# Side-chain replacements in a nanobody against a Streptomyces glnII-region protein

The surface covered by the binder consists mainly of a helix and a neighbouring strand, where small hydrophobic side chains lie among acidic and basic ones. It belongs to an uncharacterized protein from the glnII region of Streptomyces viridochromogenes.

Target sequence: MEIWINPACSKCRSAVQLLDAEGADYTVRRYLEDVPSEDEIRQVLDRLGLEPWDITRTQEAEAKELGVKEWARDASARDQWIKALAEHPKLIQRPIITADDGTAVVGRTDEAVRDALSR

Starting nanobody (VHH): EVQLVESGGGLVQPGRSLTLSCAASGFIEDFDTVGWYRQAPGKQRELVAAIFFGVPYYADSVKGRFTISRDNAKNSIYLQMNSLRPEDTALYYCAAKGKDRYLRLDYWGQGTQVTVSS

The two are predicted to dock like this:
Amino acid sequence: MEIWINPACSKCRSAVQLLDAEGADYTVRRYLEDVPSEDEIRQVLDRLGLEPWDITRTQEAEAKELGVKEWARDASARDQWIKALAEHPKLIQRPIITADDGTAVVGRTDEAVRDALSR
Amino acid sequence: EVQLVESGGGLVQPGRSLTLSCAASGFIEDFDTVGWYRQAPGKQRELVAAIFFGVPYYADSVKGRFTISRDNAKNSIYLQMNSLRPEDTALYYCAAKGKDRYLRLDYWGQGTQVTVSS
Repeated sequence: MEIWINPACSKCRSAVQLLDAEGADYTVRRYLEDVPSEDEIRQVLDRLGLEPWDITRTQEAEAKELGVKEWARDASARDQWIKALAEHPKLIQRPIITADDGTAVVGRTDEAVRDALSR
Repeated sequence: EVQLVESGGGLVQPGRSLTLSCAASGFIEDFDTVGWYRQAPGKQRELVAAIFFGVPYYADSVKGRFTISRDNAKNSIYLQMNSLRPEDTALYYCAAKGKDRYLRLDYWGQGTQVTVSS
């Protein structure tokens, strides 16, 4: 199990506290310091079963500067969104938990974190 | 095995300050989270302040009044408590949580009592 965290994020702290309380064995990726490549973002999107606009924090200043809300949310723009997440990792929604079966969830609720543990 | 020993608790008047210390017998830098929890009589244990993957954070009830710090050379964790209030009265525990040699281990001190009363 791997968790992508921003230590300043309360949802990341809550997710790790739950994993620790359940005795989970996991590794931590601080994705703002160890920035994921475009290929890693494609991999994690496949594991999530989501599209890049589903995991983009559109309220961030960088998202507003890029105008991501005006971008198409389809195959024609998919690579544009992925490039933006790789170049601006603050835009990545967190935490992301990759379960032992290789699937992933966005762990922003206790239910989502517990679901990842069951996989 | 890591042992944690708290000190610095006591009886103080409202508005005064205390510094809590936590001496560790093992390397605290190996833990993902080190911090302070408290338990008042009849209440659940609650987080006060922690250093979570090198980033300090605080419960809302203590923000701006308490400061957590770590001294790796002395293998110690500190809690500076300013502007103490009666509701801060509790048994304060030092904790170290996280990976030690690829194990998720939680270590707790025995606690030090803080009583804020006029």

All structures and effects are computational predictions, unconfirmed by experiment. Numbering is sequential along each chain and follows no antibody scheme. Each mutant is made from, and compared with, the best design so far, called the parent.

## 1. Binder positions 57 and 99

The mutant combining tyrosine 57 to methionine and lysine 99 to arginine shows a large predicted gain in affinity. The starting design has no reliable pose, whereas Met57 in CDR2 now rests against target Gln17. Arg99 in CDR3 forms a salt bridge with target Asp20, packs against and hydrogen-bonds to Tyr26, and pairs backbones with Val28. Either replacement may drive the gain, and both are carried forward.

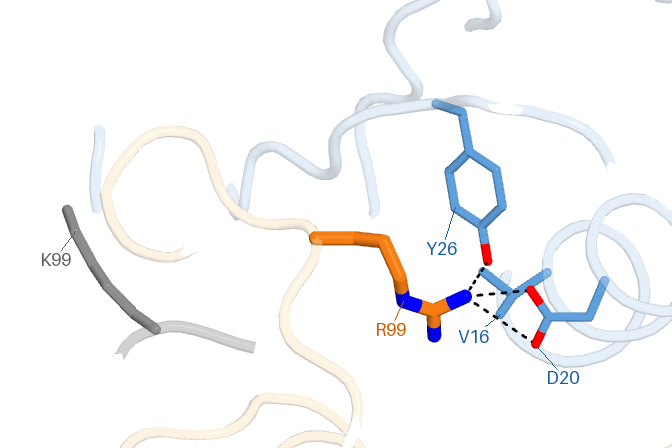
Lysine 99 to arginine near target Val16, Asp20 and Tyr26, with the old binder laid onto the new pose, the old side chain gray, the new one orange and target residues blue. Throughout, dashed lines are the polar contacts of just the one model drawn; the discussion ignores those that don't recur across predictions.

## 2. Binder positions 52 and 98

When phenylalanine 52 to isoleucine and glycine 98 to asparagine are introduced, the modelled complex is much tighter. In CDR2, Phe52 lies against target Ile5, Pro7 and Val16, while the smaller Ile52 sits on the helix at Val16 and Gln17, perhaps a closer fit. Binder Leu47 also gains contact with target Ala21. Position 98 makes no lasting contact in either form. Both replacements are kept.

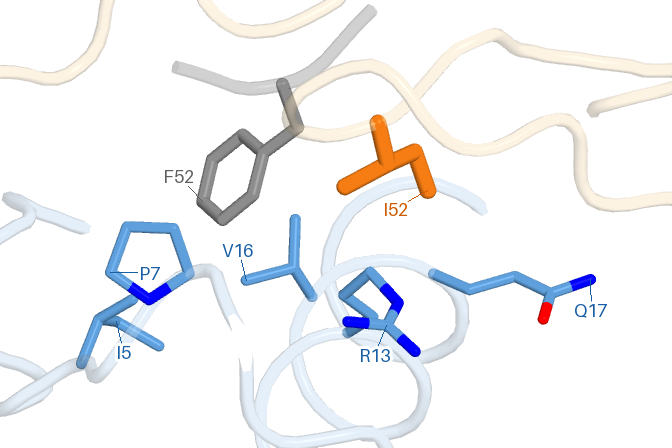
Phenylalanine 52 to isoleucine, with target Ile5, Pro7, Arg13, Val16 and Gln17.

## 3. Binder positions 32 and 100

Under aspartate 32 to isoleucine and aspartate 100 to glutamate, the interface is predicted to become slightly stronger. Position 32 in CDR1 trades a salt bridge with target Arg30 for hydrophobic contact with Val28, while binder Glu100 preserves its position's bridge to that arginine. Binder Thr33 and Tyr37 gain hydrogen bonds to target Asp20. This mutant becomes the parent.

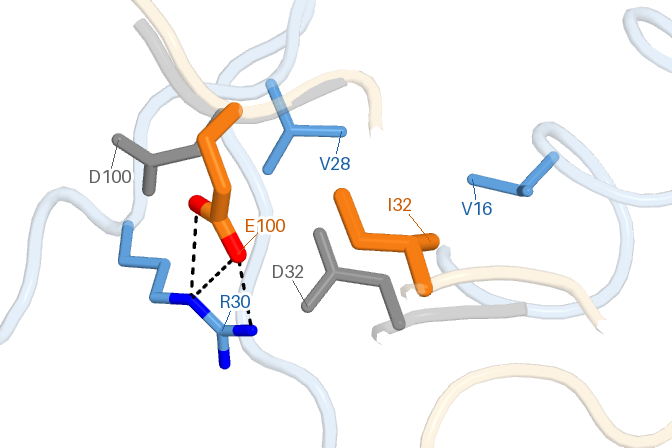
Aspartate 100 to glutamate and aspartate 32 to isoleucine, with target Val16, Val28 and Arg30.

## 4. Binder positions 97 and 101

Lysine 97 to aspartate with arginine 101 to glutamine gives a large loss in predicted affinity. In the parent, Lys97 pairs with target Asp20, and Arg101 with target Glu2, Asp34 and Glu40. The mutant cannot be placed reliably, plausibly because CDR3 loses positive charge and brings a carboxylate toward an acidic surface.

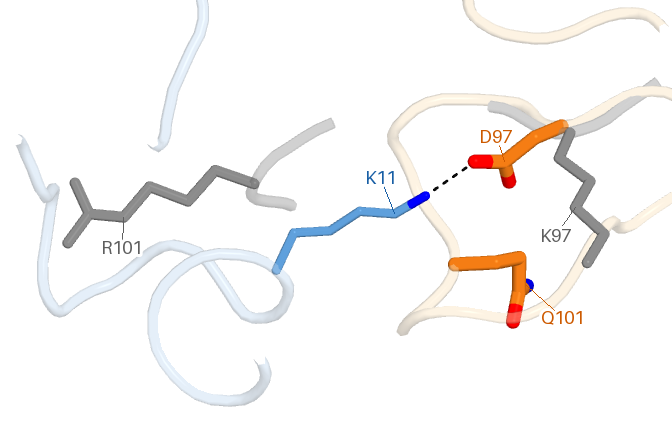
Arginine 101 to glutamine and lysine 97 to aspartate, with target Lys11 and the old binder laid onto the new pose.

## 5. Binder position 97

When lysine 97 to leucine is introduced, the predicted complex is tighter. The salt bridge to target Asp20 disappears, leaving only a glancing contact, and binder Arg101 gains packing against target Thr27. That bridge is evidently dispensable, perhaps because it fails to repay the cost of stripping water from the lysine. Leu97 is carried forward.

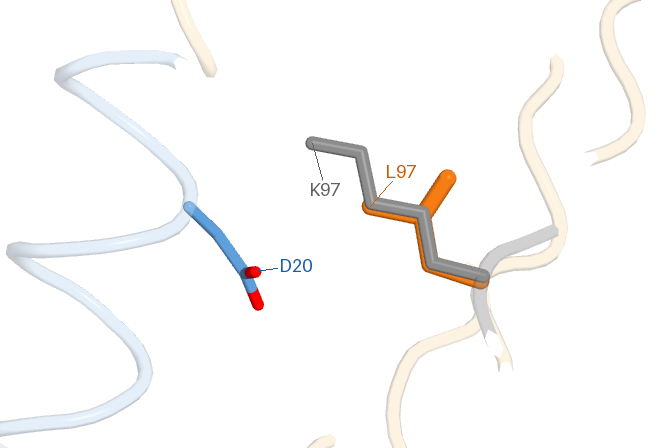
Lysine 97 to leucine beside target Asp20.

## 6. Binder positions 99 and 104

Under arginine 99 to phenylalanine and arginine 104 to asparagine, the modelled interface becomes much weaker. Phe99 loses the parent's hold on target Ala24, Tyr26 and Val28, and Asn104 offers target Asp25 a hydrogen bond in place of a salt bridge. The pose shifts, suggesting that one or both arginines align CDR3 with the strand. The parent stays.

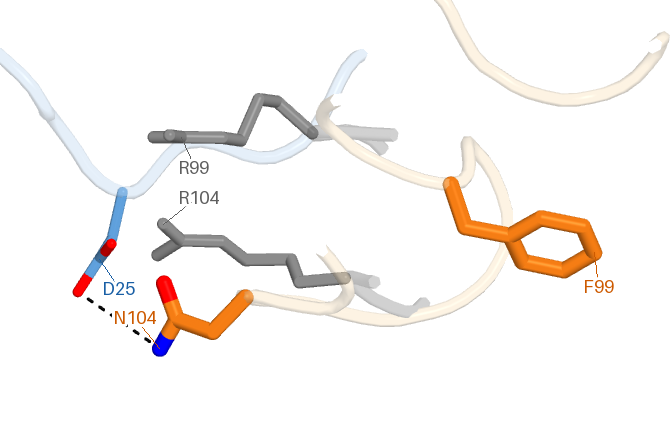
Arginine 99 to phenylalanine and arginine 104 to asparagine, with target Asp25 and the old binder laid onto the new pose.

## 7. Binder positions 32 and 102

The mutant with isoleucine 32 to asparagine and tyrosine 102 to histidine shows a large computed loss in affinity. Polar Asn32 only grazes target Val28, where isoleucine packs, and His102 lacks the tyrosine's hydrogen bond to target Asp34. Binder Arg101 also loses its salt bridge to target Glu2 and its backbone pairing with Val28. Either replacement could be responsible.

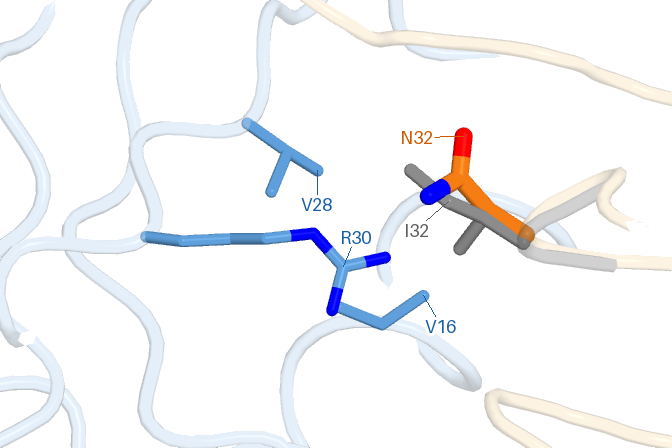
Isoleucine 32 to asparagine, with target Val16, Val28 and Arg30.

## 8. Binder positions 103 and 105

When leucine 103 to serine and leucine 105 to serine are introduced, the predicted complex is about as tight as before. Neither CDR3 position touches the target consistently, before or after, which probably explains why small polar side chains are tolerated. The parent is retained.

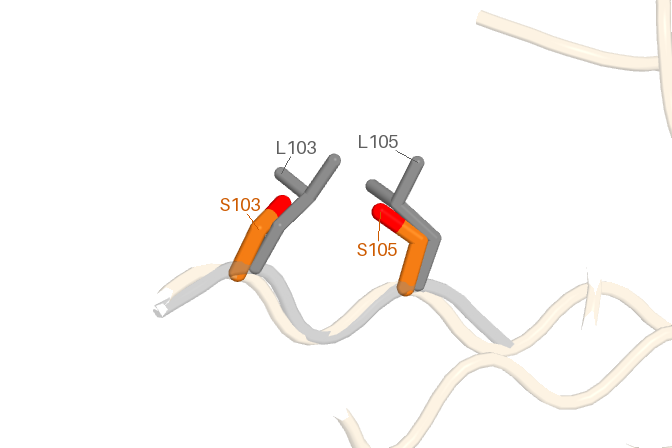
Leucine 103 to serine and leucine 105 to serine, with no target residue close enough to draw.

## 9. Binder positions 33 and 57

Under threonine 33 to lysine and methionine 57 to glutamine, the interface is expected to become much weaker. Lys33 swaps a hydrogen bond to target Asp20 for a salt bridge, and Gln57 hydrogen-bonds to target Gln17 but leaves Arg13. Binder Tyr37, Leu47 and Ile52 lose contacts along the helix, so the new polar pairings appear to come at the expense of fit.

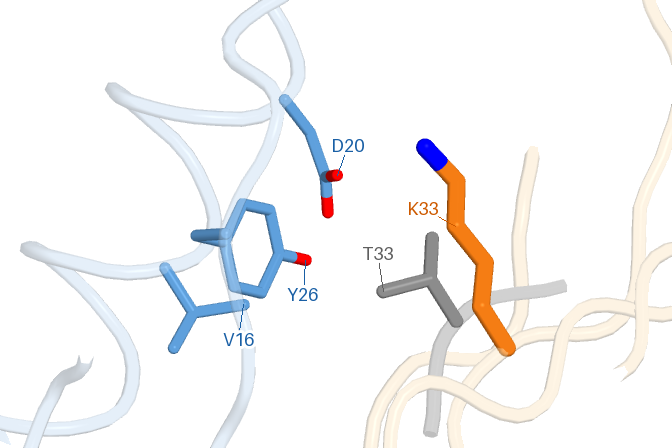
Threonine 33 to lysine, with target Val16, Asp20 and Tyr26.

## 10. Binder positions 30 and 57

Aspartate 30 to glycine with methionine 57 to glutamine gives a large predicted loss in affinity. Gln57 merely brushes target Arg13 and Gln17, against which methionine packs. Binder position 30 has no stable contact either way, although glycine could loosen CDR1. Glutamine recurs from mutant 9, which suggests that position 57 is better served by the nonpolar methionine.

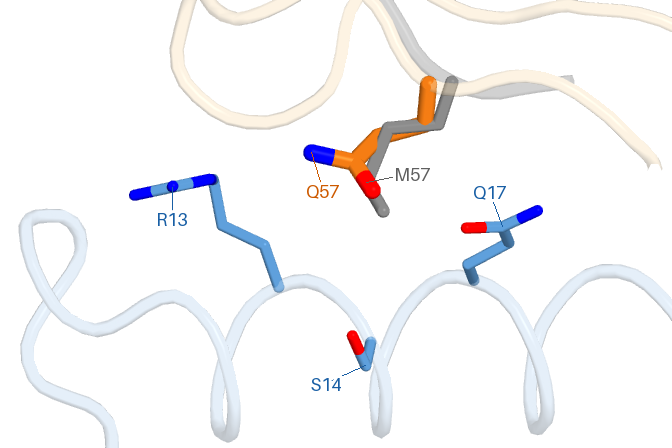
Methionine 57 to glutamine, with target Arg13, Ser14 and Gln17.

## 11. Binder position 58

When tyrosine 58 to serine is introduced, modelled binding is essentially no different. This CDR2 residue hydrogen-bonds to target Gln17 through its backbone, and serine does the same, so the ring seems unnecessary. The parent keeps Tyr58.

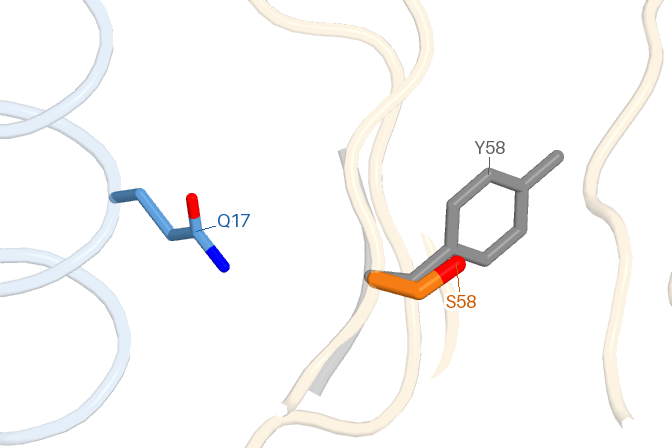
Tyrosine 58 to serine beside target Gln17.

## 12. Binder positions 34 and 102

Under valine 34 to isoleucine and tyrosine 102 to histidine, the predicted interface becomes neither clearly stronger nor weaker. Binder position 34 stays out of steady contact, and His102 gives up the hydrogen bond to target Asp34. Tolerance of histidine here points to Asn32 as the likelier cause of the loss in mutant 7. Neither replacement is kept.

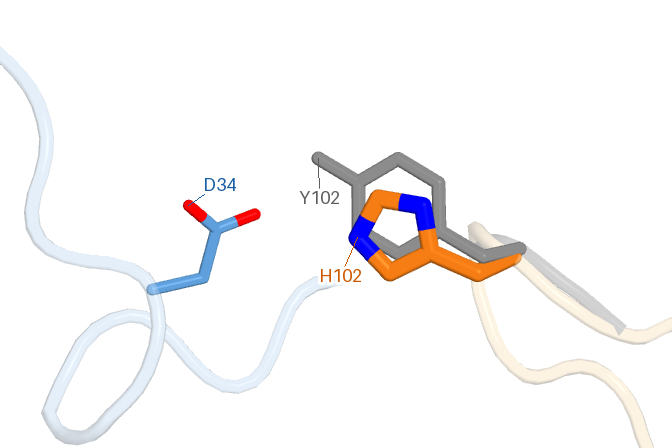
Tyrosine 102 to histidine beside target Asp34.

## 13. Binder positions 99 and 101

The mutant carrying arginine 99 to phenylalanine and arginine 101 to histidine shows a large loss in computed affinity. Neither new residue engages the target steadily. Backbone pairing with target Val28 is lost, as are the salt bridges from binder Arg101 to target Glu2 and Asp34. The rings probably lack the reach and charge that arginine brings to this surface.

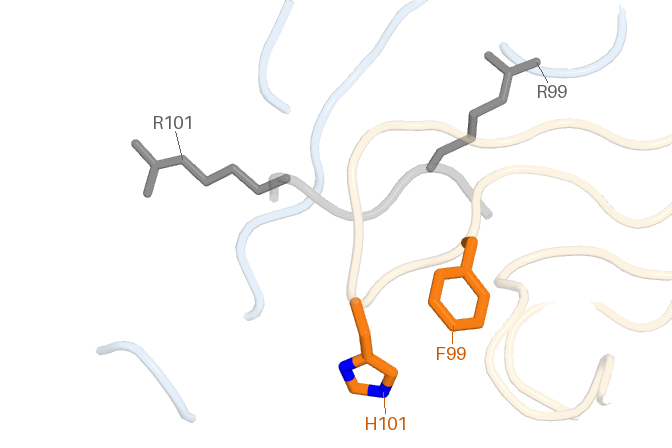
Arginine 101 to histidine and arginine 99 to phenylalanine, with the old binder laid onto the new pose and no target residue near enough to draw.

## 14. Binder positions 99 and 104

When arginine 99 to asparagine and arginine 104 to tyrosine are introduced, the predicted complex is much weaker. Asn99 retains contact with target Tyr26 and Val28 but misses the Ala24 backbone. Tyr104 only skims target Asp25, which forms a salt bridge with the parent's arginine. Backbone pairing thus appears insufficient without these polar contacts.

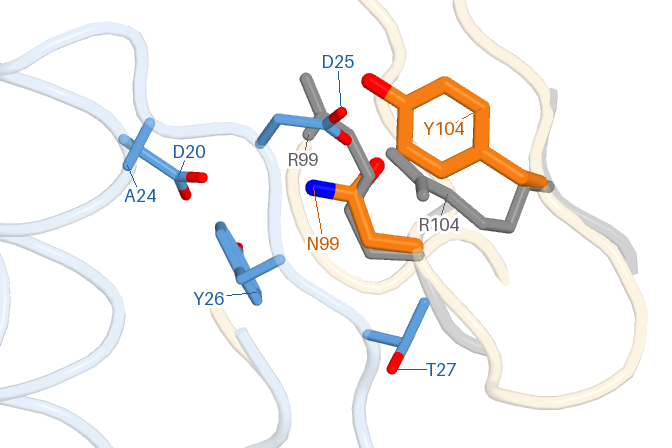
Arginine 99 to asparagine and arginine 104 to tyrosine, with target Asp20 and Ala24 through Thr27.

## 15. Binder positions 33 and 55

Under threonine 33 to lysine and valine 55 to methionine, the interface is predicted to become much weaker. In the parent, Thr33 hydrogen-bonds to target Asp20 and Val55 rests on target Arg13, but the mutant has no dependable pose. The longer side chains may crowd the helix. Lys33 also accompanies the loss in mutant 9, though neither mutant isolates it.

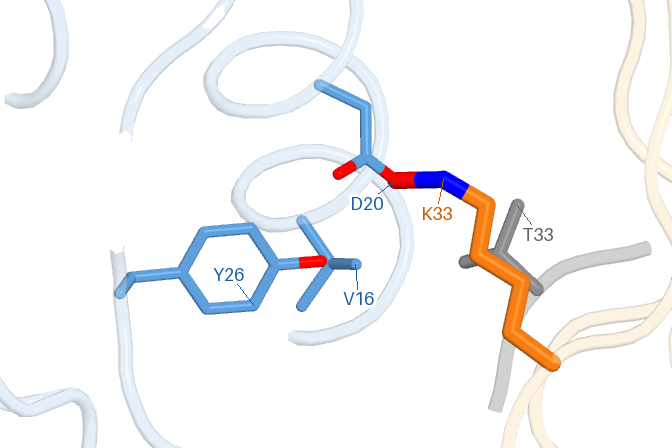
Threonine 33 to lysine near target Val16, Asp20 and Tyr26.

## 16. Binder positions 57 and 100

Methionine 57 to leucine with glutamate 100 to lysine gives a large loss in modelled affinity. Leu57 keeps contact with target Gln17 but not Arg13. Lys100 reverses a charge and forfeits the salt bridge to target Arg30. Repulsion from that arginine is a plausible cause, although reduced packing by the leucine may contribute.

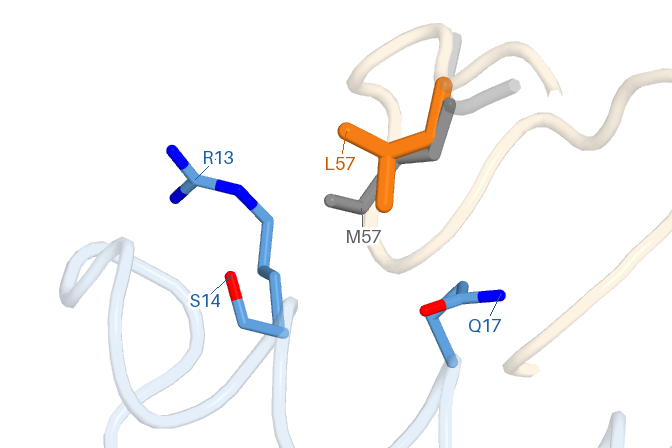
Methionine 57 to leucine, with target Arg13, Ser14 and Gln17.

## 17. Binder positions 52 and 99

When isoleucine 52 to leucine and arginine 99 to lysine are introduced, the computed complex is much weaker. Leu52 stays on target Val16 but exchanges Gln17 for Arg13. Lys99 keeps the arginine's contacts and adds a salt bridge to target Asp20. These local changes explain the loss poorly, though binder Thr33, Tyr37 and Leu47 lose contacts at target Asp20 and Ala21, hinting at poorer seating on the helix.

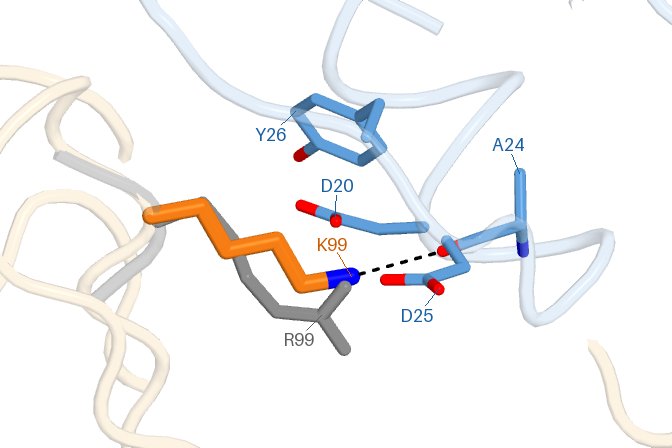
Arginine 99 to lysine, with target Asp20, Ala24, Asp25 and Tyr26.

## 18. Binder positions 52 and 104

Under isoleucine 52 to tryptophan and arginine 104 to valine, the interface is expected to become much weaker. Trp52 spreads over target Ile5, Pro7, Cys12, Arg13 and Val16, yet binder Ile32 and Thr33 lose their hold on target Val28 and Asp20. Val104 cannot form the salt bridge to target Asp25. The bulky ring may displace CDR1, but its effect cannot be separated from the lost charge.

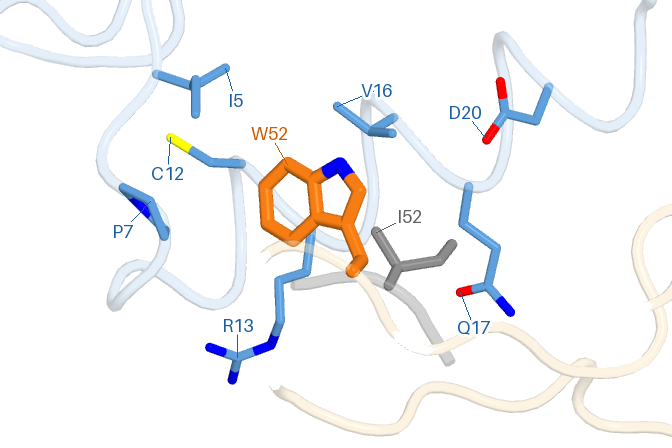
Isoleucine 52 to tryptophan, with target Ile5, Pro7, Cys12, Arg13, Val16, Gln17 and Asp20.

## 19. Binder position 99

Arginine 99 to glycine gives a loss in predicted affinity. Gly99 preserves backbone pairing with target Val28 but loses the packing on Tyr26 and the hydrogen bond to Ala24. This lone replacement indicates that the arginine side chain contributes, through those contacts or by restraining the loop. The parent is retained.

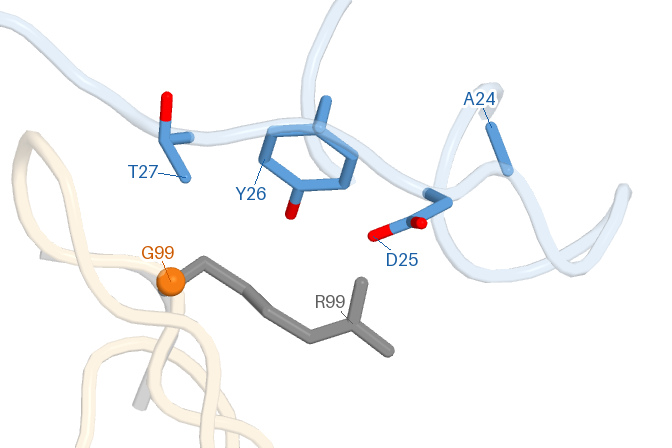
Arginine 99 to glycine, with target Ala24, Asp25, Tyr26 and Thr27.

## The best design and what the predictions favor

Mutant 5 is the best design overall, with a confidently modelled interface and far stronger predicted binding than the start. It carries Ile32, Ile52, Met57, Leu97, Asn98, Arg99 and Glu100.

Final sequence: EVQLVESGGGLVQPGRSLTLSCAASGFIEDFITVGWYRQAPGKQRELVAAIIFGVPMYADSVKGRFTISRDNAKNSIYLQMNSLRPEDTALYYCAALNRERYLRLDYWGQGTQVTVSS

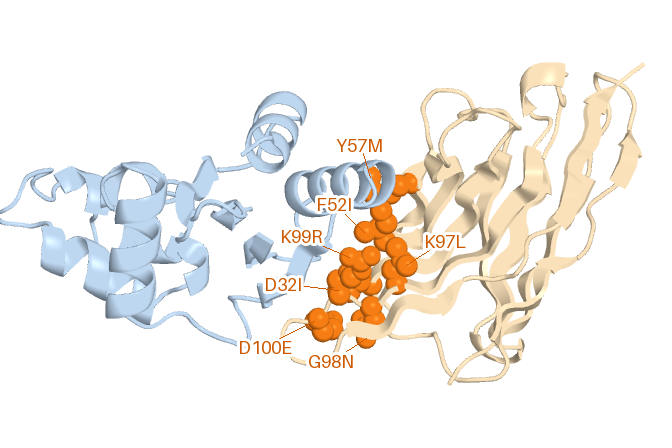
The final complex, with the target pale blue, the binder pale orange and side chains that differ from the start as orange spheres.

The predictions favor a CDR3 that pairs its backbone with target Val28 and complements the surrounding charges. Binder Arg99 lies on target Tyr26, Glu100 meets target Arg30, Arg101 reaches target Glu2 and Asp34, and Arg104 pairs with target Asp25. Beside target Asp20, leucine is preferred to lysine at binder position 97.

Elsewhere they favor moderately sized nonpolar side chains: Ile32 on target Val28, and Ile52, Val55 and Met57 across target Arg13, Val16 and Gln17. Binder Phe53 adds broad aromatic packing, while the small polar Thr33 and framework Tyr37 and Leu47 hold the helix at target Asp20 and Ala21. Only the preferences at 97 and 99 are isolated by single replacements; the rest are inferred from paired replacements or contacts alone.

Binder positions 34, 58, 102, 103 and 105 appear tolerant of the changes tried. The predictions disfavor removing the CDR3 arginines, reversing the charge at 100, placing polar amides at 32 or 57, and enlarging 33 or 52. An added salt bridge or wider contact brings no predicted benefit in mutants that also lose part of their hold on the helix.